The target was the bacterial 50S ribosomal protein L7/L12.

Target sequence: MLAICIDTIGDKSMTYKLLRNYSSLSLSLIQSRIKNHDTVMEVDILDLDELKKVRALIHDLSSIGTMVTMNDSTGVITLEILNNIITTYEEIAAEREELDALMFDEEE

Starting nanobody (VHH), numbered sequentially along the chain: QLQLVESGGGLVQAGGSMRLSCAASGSIRFYNMGWHRQAPGKQRELVAAILTVGPLYDDSVKGRFTISRDNTKNTVYLQMNSLKVEDTAVYYCARLNPGGEGETYWGQGTQVTVSS

Computed backbone of the complex, before any changes:
Amino acid sequence: MLAICIDTIGDKSMTYKLLRNYSSLSLSLIQSRIKNHDTVMEVDILDLDELKKVRALIHDLSSIGTMVTMNDSTGVITLEILNNIITTYEEIAAEREELDALMFDEEE
Amino acid sequence: QLQLVESGGGLVQAGGSMRLSCAASGSIRFYNMGWHRQAPGKQRELVAAILTVGPLYDDSVKGRFTISRDNTKNTVYLQMNSLKVEDTAVYYCARLNPGGEGETYWGQGTQVTVSS
Repeated sequence: MLAICIDTIGDKSMTYKLLRNYSSLSLSLIQSRIKNHDTVMEVDILDLDELKKVRALIHDLSSIGTMVTMNDSTGVITLEILNNIITTYEEIAAEREELDALMFDEEE
Repeated sequence: QLQLVESGGGLVQAGGSMRLSCAASGSIRFYNMGWHRQAPGKQRELVAAILTVGPLYDDSVKGRFTISRDNTKNTVYLQMNSLKVEDTAVYYCARLNPGGEGETYWGQGTQVTVSS
């Protein structure tokens, strides 16, 4: 599991709107977790689509002055590490699609 | 070096409309863009932004203001309708960056004055 915490809050209202747009948490729960420095979002680090959504969230949050920390069971996950993970999964997915296309052309 | 130039500000009566433009000297295609404002004696505040998820607005302007962009003209717009005296401020265009506070580029600002 990849856990996301808020380190620095920029625009407060827009930060809450962004976090609600990417998660199912209520506004009151988000506010409580930020206040207590608790996790505001957890995603499966094996889920490429969810990792891409997290990357977009971090980009949008930083654009409004809000900075985050990411952690998994091994420690801090930097944006560079997240990008590397996503790139690796994208390469695997592309190879699978190429293989599937070749198998589709070989009709039985 | 990126330069942002705002235009379209001026004096308008309450209830009126105004459109601000922000011309960029370089490509803005892959960047989040925003409009901020600073009223006298107040801190600069984010009014509207075009983010990865789309446009977001401060509650004070939602339904009245519309942010948009034309990437072929490297221009960002803020359409302001139903203007209120409280909207009086210097409006700043910004290129918003994910890398940190030193990566934000600001325009020089354009004055918007709403009279009753």

All structures and outcomes were computed rather than measured, with each effect judged by comparing predicted interfaces.

## Design 1: N32M+L96T

Changing CDR1 and CDR3 together with N32M+L96T gave a large predicted loss. In the parent, binder Asn32 hydrogen-bonded to target His59, Asp60 and Ser63, and binder Leu96 rested against that serine. Methionine cannot reproduce this polar network, but the variant could not be placed reliably, and the pairing left each change's share unclear.

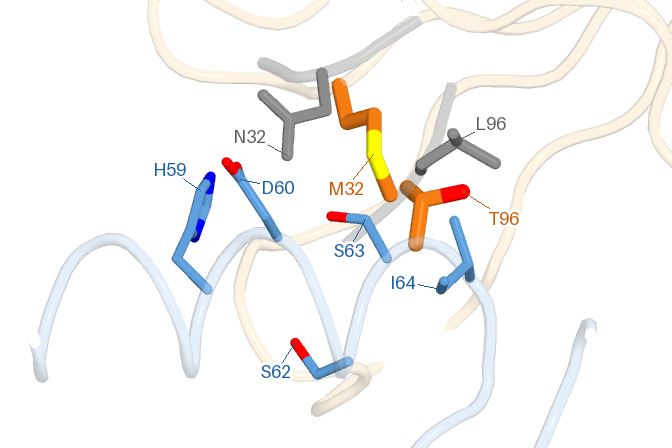
N32M+L96T overlaid on the parent's pose, with old side chains gray, new ones orange, and target His59, Asp60 and Ser63 among the blue residues. Dashes in these pictures mark polar contacts in a single prediction; the description keeps to bonds found in a majority of the models.

## Design 2: G99P

G99P, in CDR3, increased predicted affinity and was carried forward. Binder Gly99 had only grazed target Ser62, whereas proline packed against this helical residue. The ring probably helped by adding contact surface and restricting a flexible loop.

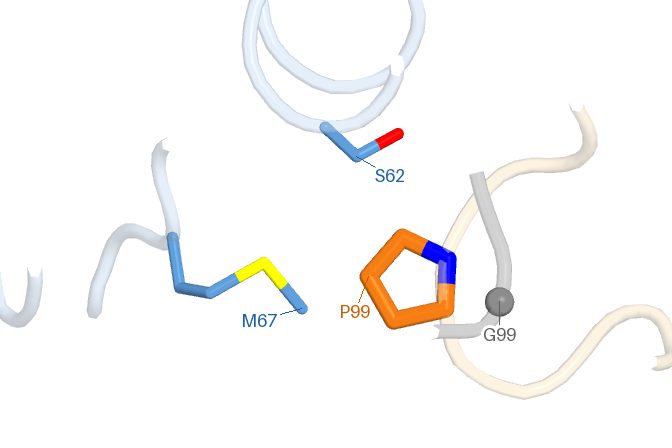
G99P beside target Ser62 and Met67.

## Design 3: Y57F+P98N

Y57F+P98N, in CDR2 and CDR3, left predicted affinity about level, so the parent was retained. Binder Asn98 kept proline's packing against target His59 and added a hydrogen bond to it. Binder Tyr57 had only brushed target Met14 and Lys17; Phe57 made a backbone hydrogen bond to that lysine, which binder Leu56 now also touched. Together, the extra contacts brought no evident benefit.

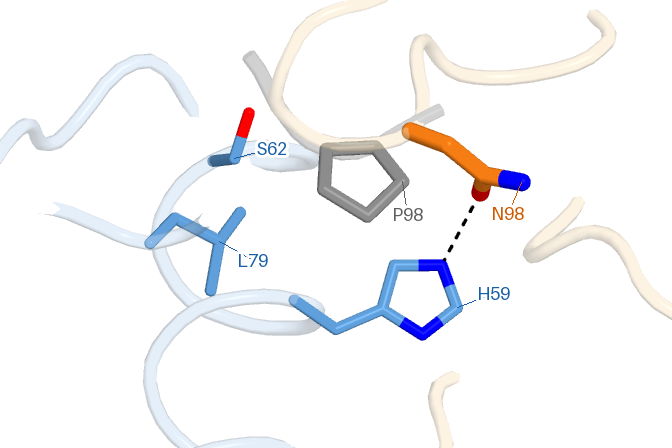
P98N with target His59, Ser62 and Leu79.

## Design 4: L96T

On its own, L96T in CDR3 caused a large predicted loss. Binder Leu96 had packed against target Ser63 and made a backbone hydrogen bond to target His59. With threonine, no dependable binding arrangement emerged. A shorter, polar, beta-branched side chain may have failed to fill leucine's space or support the loop.

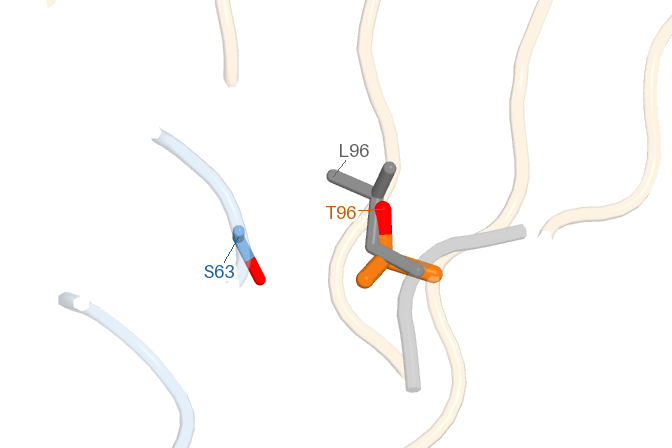
L96T next to target Ser63.

## Design 5: P98F

Predicted affinity was essentially unchanged by P98F in CDR3, which was not kept. Binder Pro98 had contacted target His59, while phenylalanine also reached target Arg55, Ile58 and Leu79. There was apparently room for an aromatic ring, but no net reward for the wider coverage.

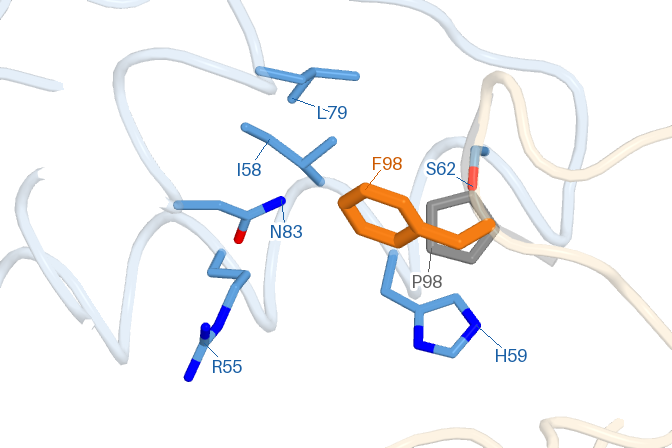
P98F among target Arg55, Ile58, His59 and Leu79.

## Design 6: P98T

At the same position, P98T produced a predicted gain and joined G99P in the parent. Threonine lay against target His59 as proline had. The new contacts appeared next door, where binder Asn97 gained a hydrogen bond to target Ser62 and a backbone hydrogen bond to target Ser63. Threonine may have let the loop settle more favorably along the helix.

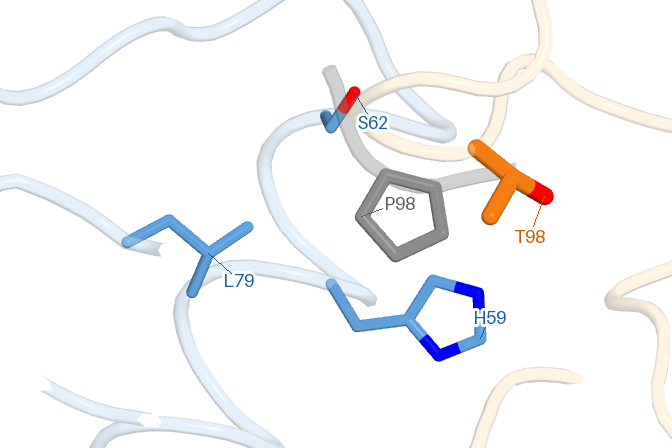
P98T near target His59, Ser62 and Leu79.

## Design 7: L56V+L96H

With L56V+L96H, in CDR2 and CDR3, predicted affinity decreased sharply. Binder Leu56 had packed against target Leu18, and binder Leu96 against target Ser63. The variant's placement was too uncertain to assign contacts. The loss fitted a need for leucine at position 96, although the shorter Val56 could have contributed.

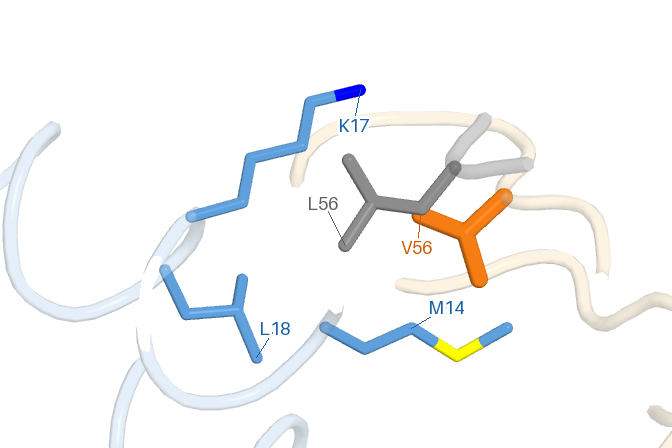
L56V with target Met14, Lys17 and Leu18.

## Design 8: L51F+N97P

L51F+N97P, in CDR2 and CDR3, brought a large predicted gain, and both changes were carried forward. Binder Phe51 kept leucine's contacts with target Leu18 and Asp60 and also reached target Ile64. Binder Pro97 traded asparagine's hydrogen bonds with target Ser62 and Ser63 for packing against Ser63.

Elsewhere, binder Thr52 gained a hydrogen bond to target His59, and binder Asp58 no longer sat near the like-charged target Asp11, though binder Leu46 lost touch with target Ile64. Fuller hydrophobic packing and a stiffer CDR3 were both plausible causes, which this comparison could not separate.

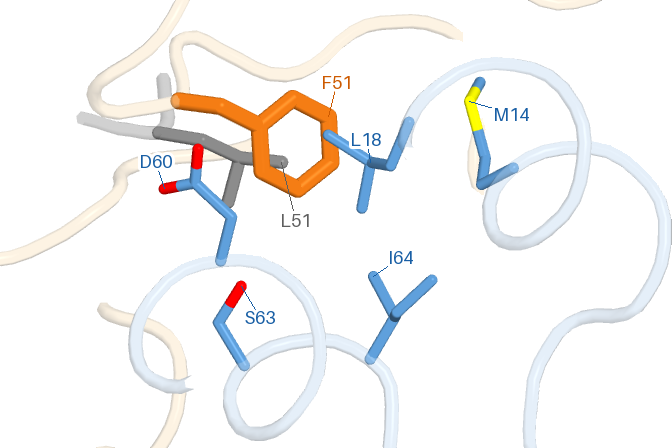
L51F among target Leu18, Asp60 and Ile64.

## Design 9: F51Y

A large predicted loss followed F51Y in CDR2. Binder Phe51 had nestled against target Leu18, Asp60 and Ile64, but tyrosine yielded no trustworthy complex. Its added hydroxyl may have been too crowded, or too costly to bury, in this largely nonpolar space.

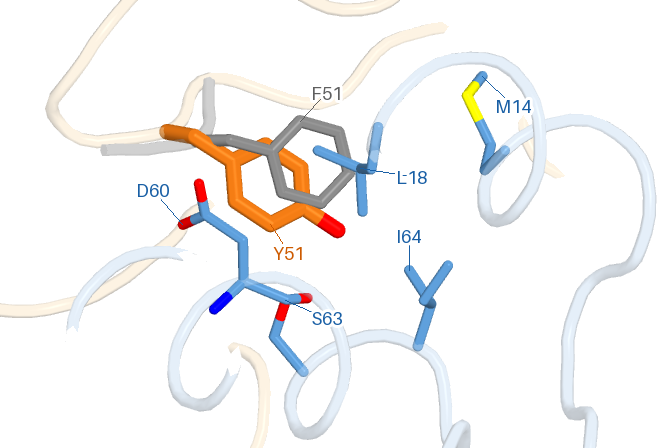
F51Y overlaid on the parent's pose, with target Leu18, Asp60 and Ile64.

## Design 10: Y57R+P97T

Y57R+P97T, in CDR2 and CDR3, greatly decreased predicted affinity. Binder Tyr57 had made a backbone hydrogen bond to target Lys17, and binder Pro97 had rested on target Ser63. The variant's binding geometry was unresolved. Positive charge near the lysine, a loosened CDR3, or both could have been responsible.

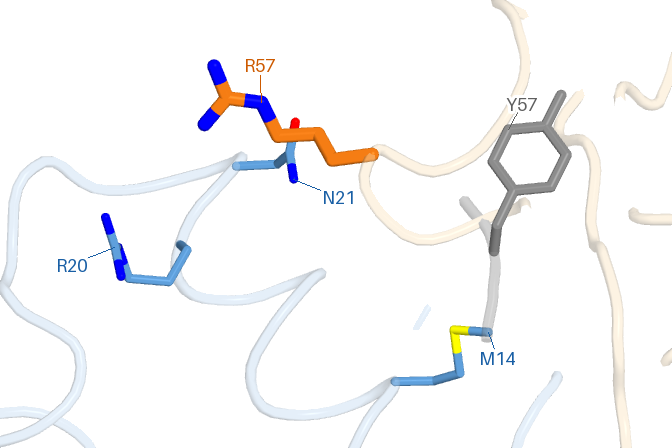
Y57R overlaid on the parent's pose, near target Met14, Arg20 and Asn21.

## Design 11: L96T

L96T, now beside the remodelled CDR3 residues 97–99, again gave a large predicted loss. Binder Leu96 still contacted target Ser63 in the parent, and the threonine variant again could not be positioned reliably. The intervening gains had apparently not made this leucine dispensable.

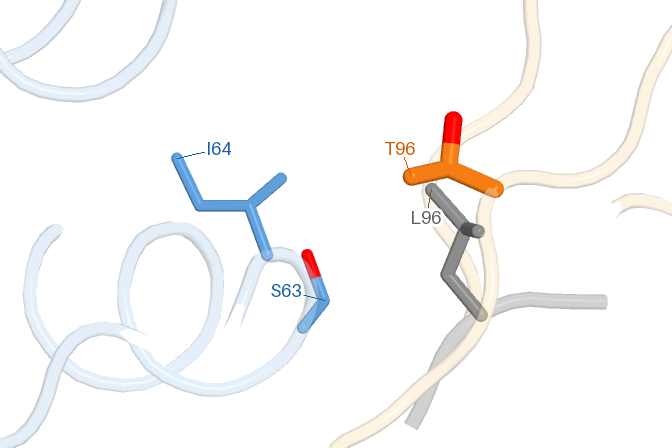
L96T beside target Ser63 and Ile64.

## Design 12: I28V

I28V, in CDR1, was neutral for predicted affinity and was not adopted. Neither isoleucine nor valine made lasting contact with the target, which probably explained why removing one carbon mattered so little.

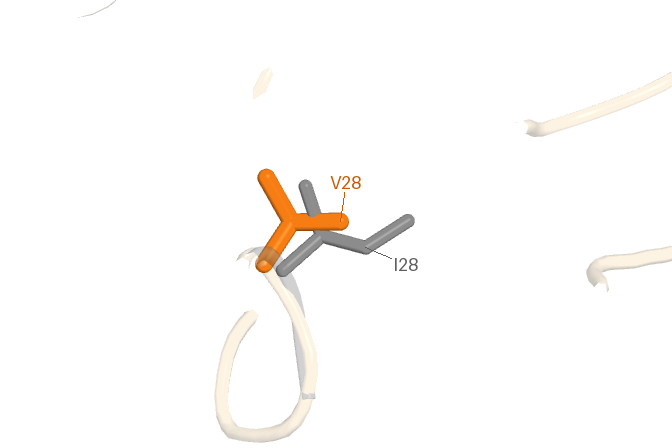
I28V, with no target residue near enough to be drawn.

## Design 13: P99S

Predicted affinity decreased with P99S in CDR3. Binder Pro99 had by now been packing against target His59, Ser62 and Leu79, whereas serine only skimmed Ser62. Binder Thr52 also lost its hydrogen bond to target His59, and binder Val53 left target Asn21 and Tyr22. New contacts from binder Leu46 to target Asp11 and binder Phe51 to target Met14 did not compensate. The proline seemed to help seat CDR2 as well as its own loop.

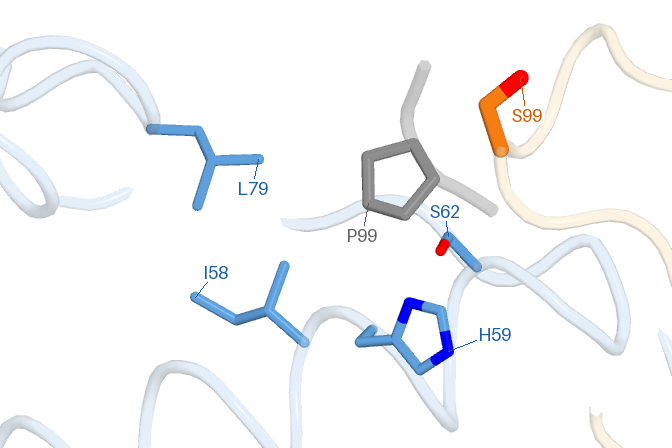
P99S with target His59, Ser62 and Leu79.

## Design 14: L56I

L56I, in CDR2, made no appreciable difference to predicted affinity, and the parent stood. Isoleucine preserved leucine's packing against target Lys17 and Leu18 and added target Met14. This helical surface appeared to accept either hydrophobic isomer.

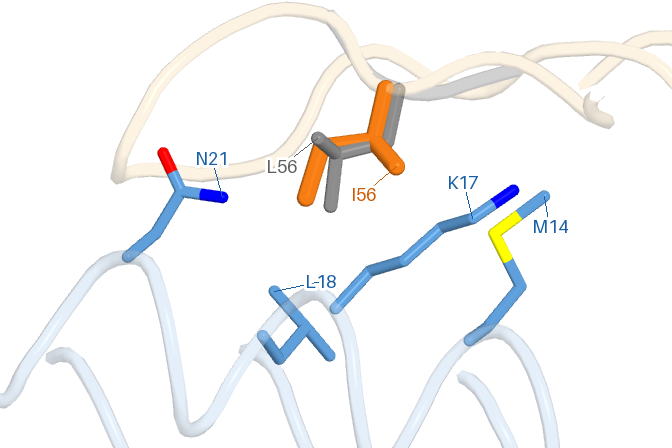
L56I alongside target Met14, Lys17 and Leu18.

## Design 15: F51R

F51R, in CDR2, led to a steep decrease in predicted affinity. Where binder Phe51 had contacted target Leu18, Asp60 and Ile64, arginine gave no credible arrangement. Although arginine can pair with aspartate, burying its charge beside the hydrophobic residues was probably unfavorable.

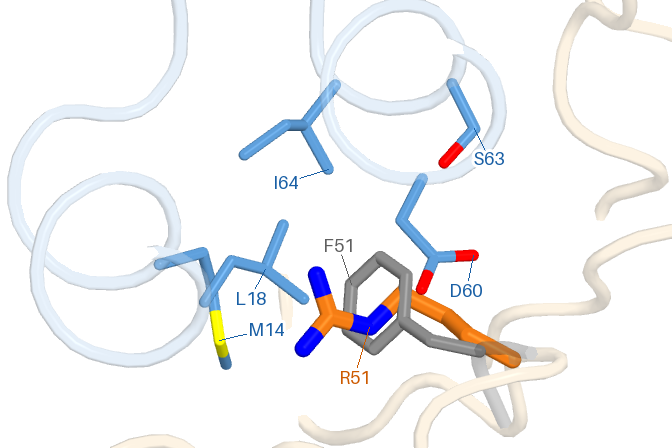
F51R overlaid on the parent's pose, among target Leu18, Asp60 and Ile64.

## Design 16: P97V

The CDR3 change P97V resulted in a large predicted loss. Binder Pro97 had sat against target Ser63, while valine scarcely reached it or Ser62. Binder Thr52 lost its hydrogen bond to target His59, binder Pro99 lost its packing there, and binder Val53 left target Asn21, although binder Phe51 picked up target Met14. Since valine is also small and nonpolar, proline's backbone constraint was probably what mattered.

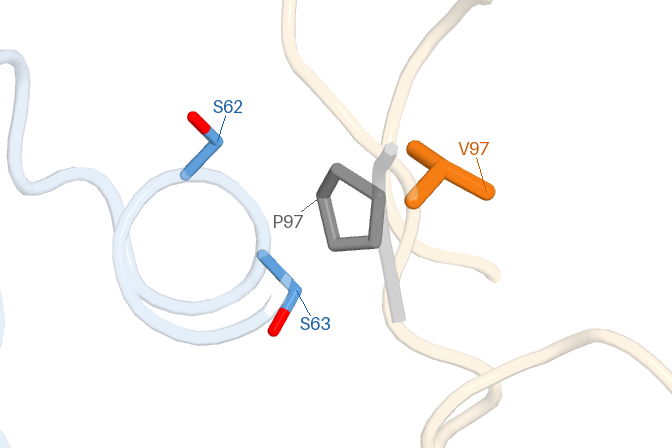
P97V next to target Ser62 and Ser63.

## Design 17: F51T

Predicted affinity fell greatly with F51T in CDR2. Threonine kept phenylalanine's contact with target Asp60 but no longer reached target Leu18 or Ile64. Binder Thr52 lost its hydrogen bond to target His59, and binder Leu56 exchanged target Lys17 for Met14. A new backbone hydrogen bond between binder Pro97 and target Ser63 did not offset this. Alongside the leucine, tyrosine and arginine variants, this suggested that position 51 needed both bulk and a nonpolar side chain.

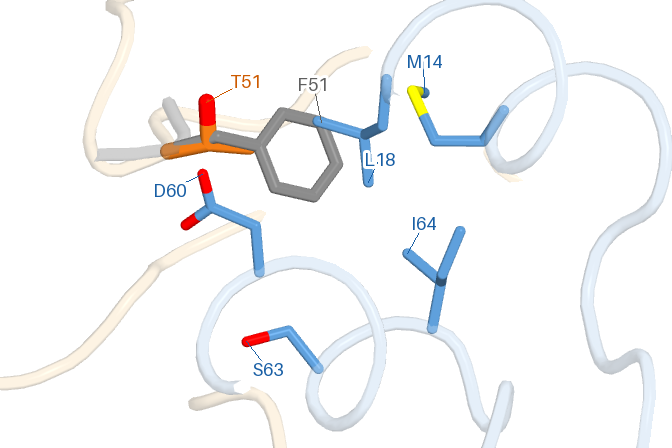
F51T with target Leu18, Asp60 and Ile64.

## Overall result

Design 8 ranked best, carrying L51F+N97P+P98T+G99P, with a confidently modelled interface and a large predicted gain over the start.

Final sequence: QLQLVESGGGLVQAGGSMRLSCAASGSIRFYNMGWHRQAPGKQRELVAAIFTVGPLYDDSVKGRFTISRDNTKNTVYLQMNSLKVEDTAVYYCARLPTPGEGETYWGQGTQVTVSS

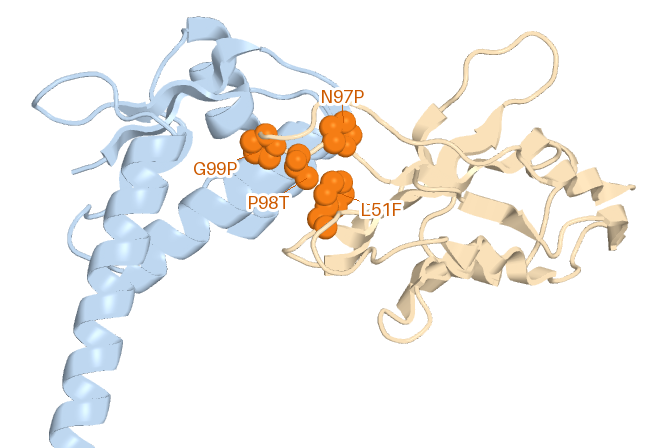
The final complex, with the target pale blue, the binder pale orange and side chains differing from the start as orange spheres.

## What the predictions favored

The predictions favored a bulky, nonpolar Phe51 on the binder against target Leu18, Asp60 and Ile64, and a CDR3 of Leu96, Pro97, Thr98 and Pro99 along target His59, Ser62 and Ser63. Polar anchors complemented this packing: binder Asn32 and Thr52 hydrogen-bonded to target Asp60, and framework Asp59 of the binder formed a salt bridge with target Lys17, though none was changed alone.

Binder position 56 accepted leucine or isoleucine, and position 98 tolerated varied side chains, with threonine preferred. The predictions argued against polar or charged residues at 51, threonine at 96, and giving up either proline at 97 or 99. Extra contacts alone did not guarantee a predicted gain; hydrophobic fit and loop shape appeared to matter more.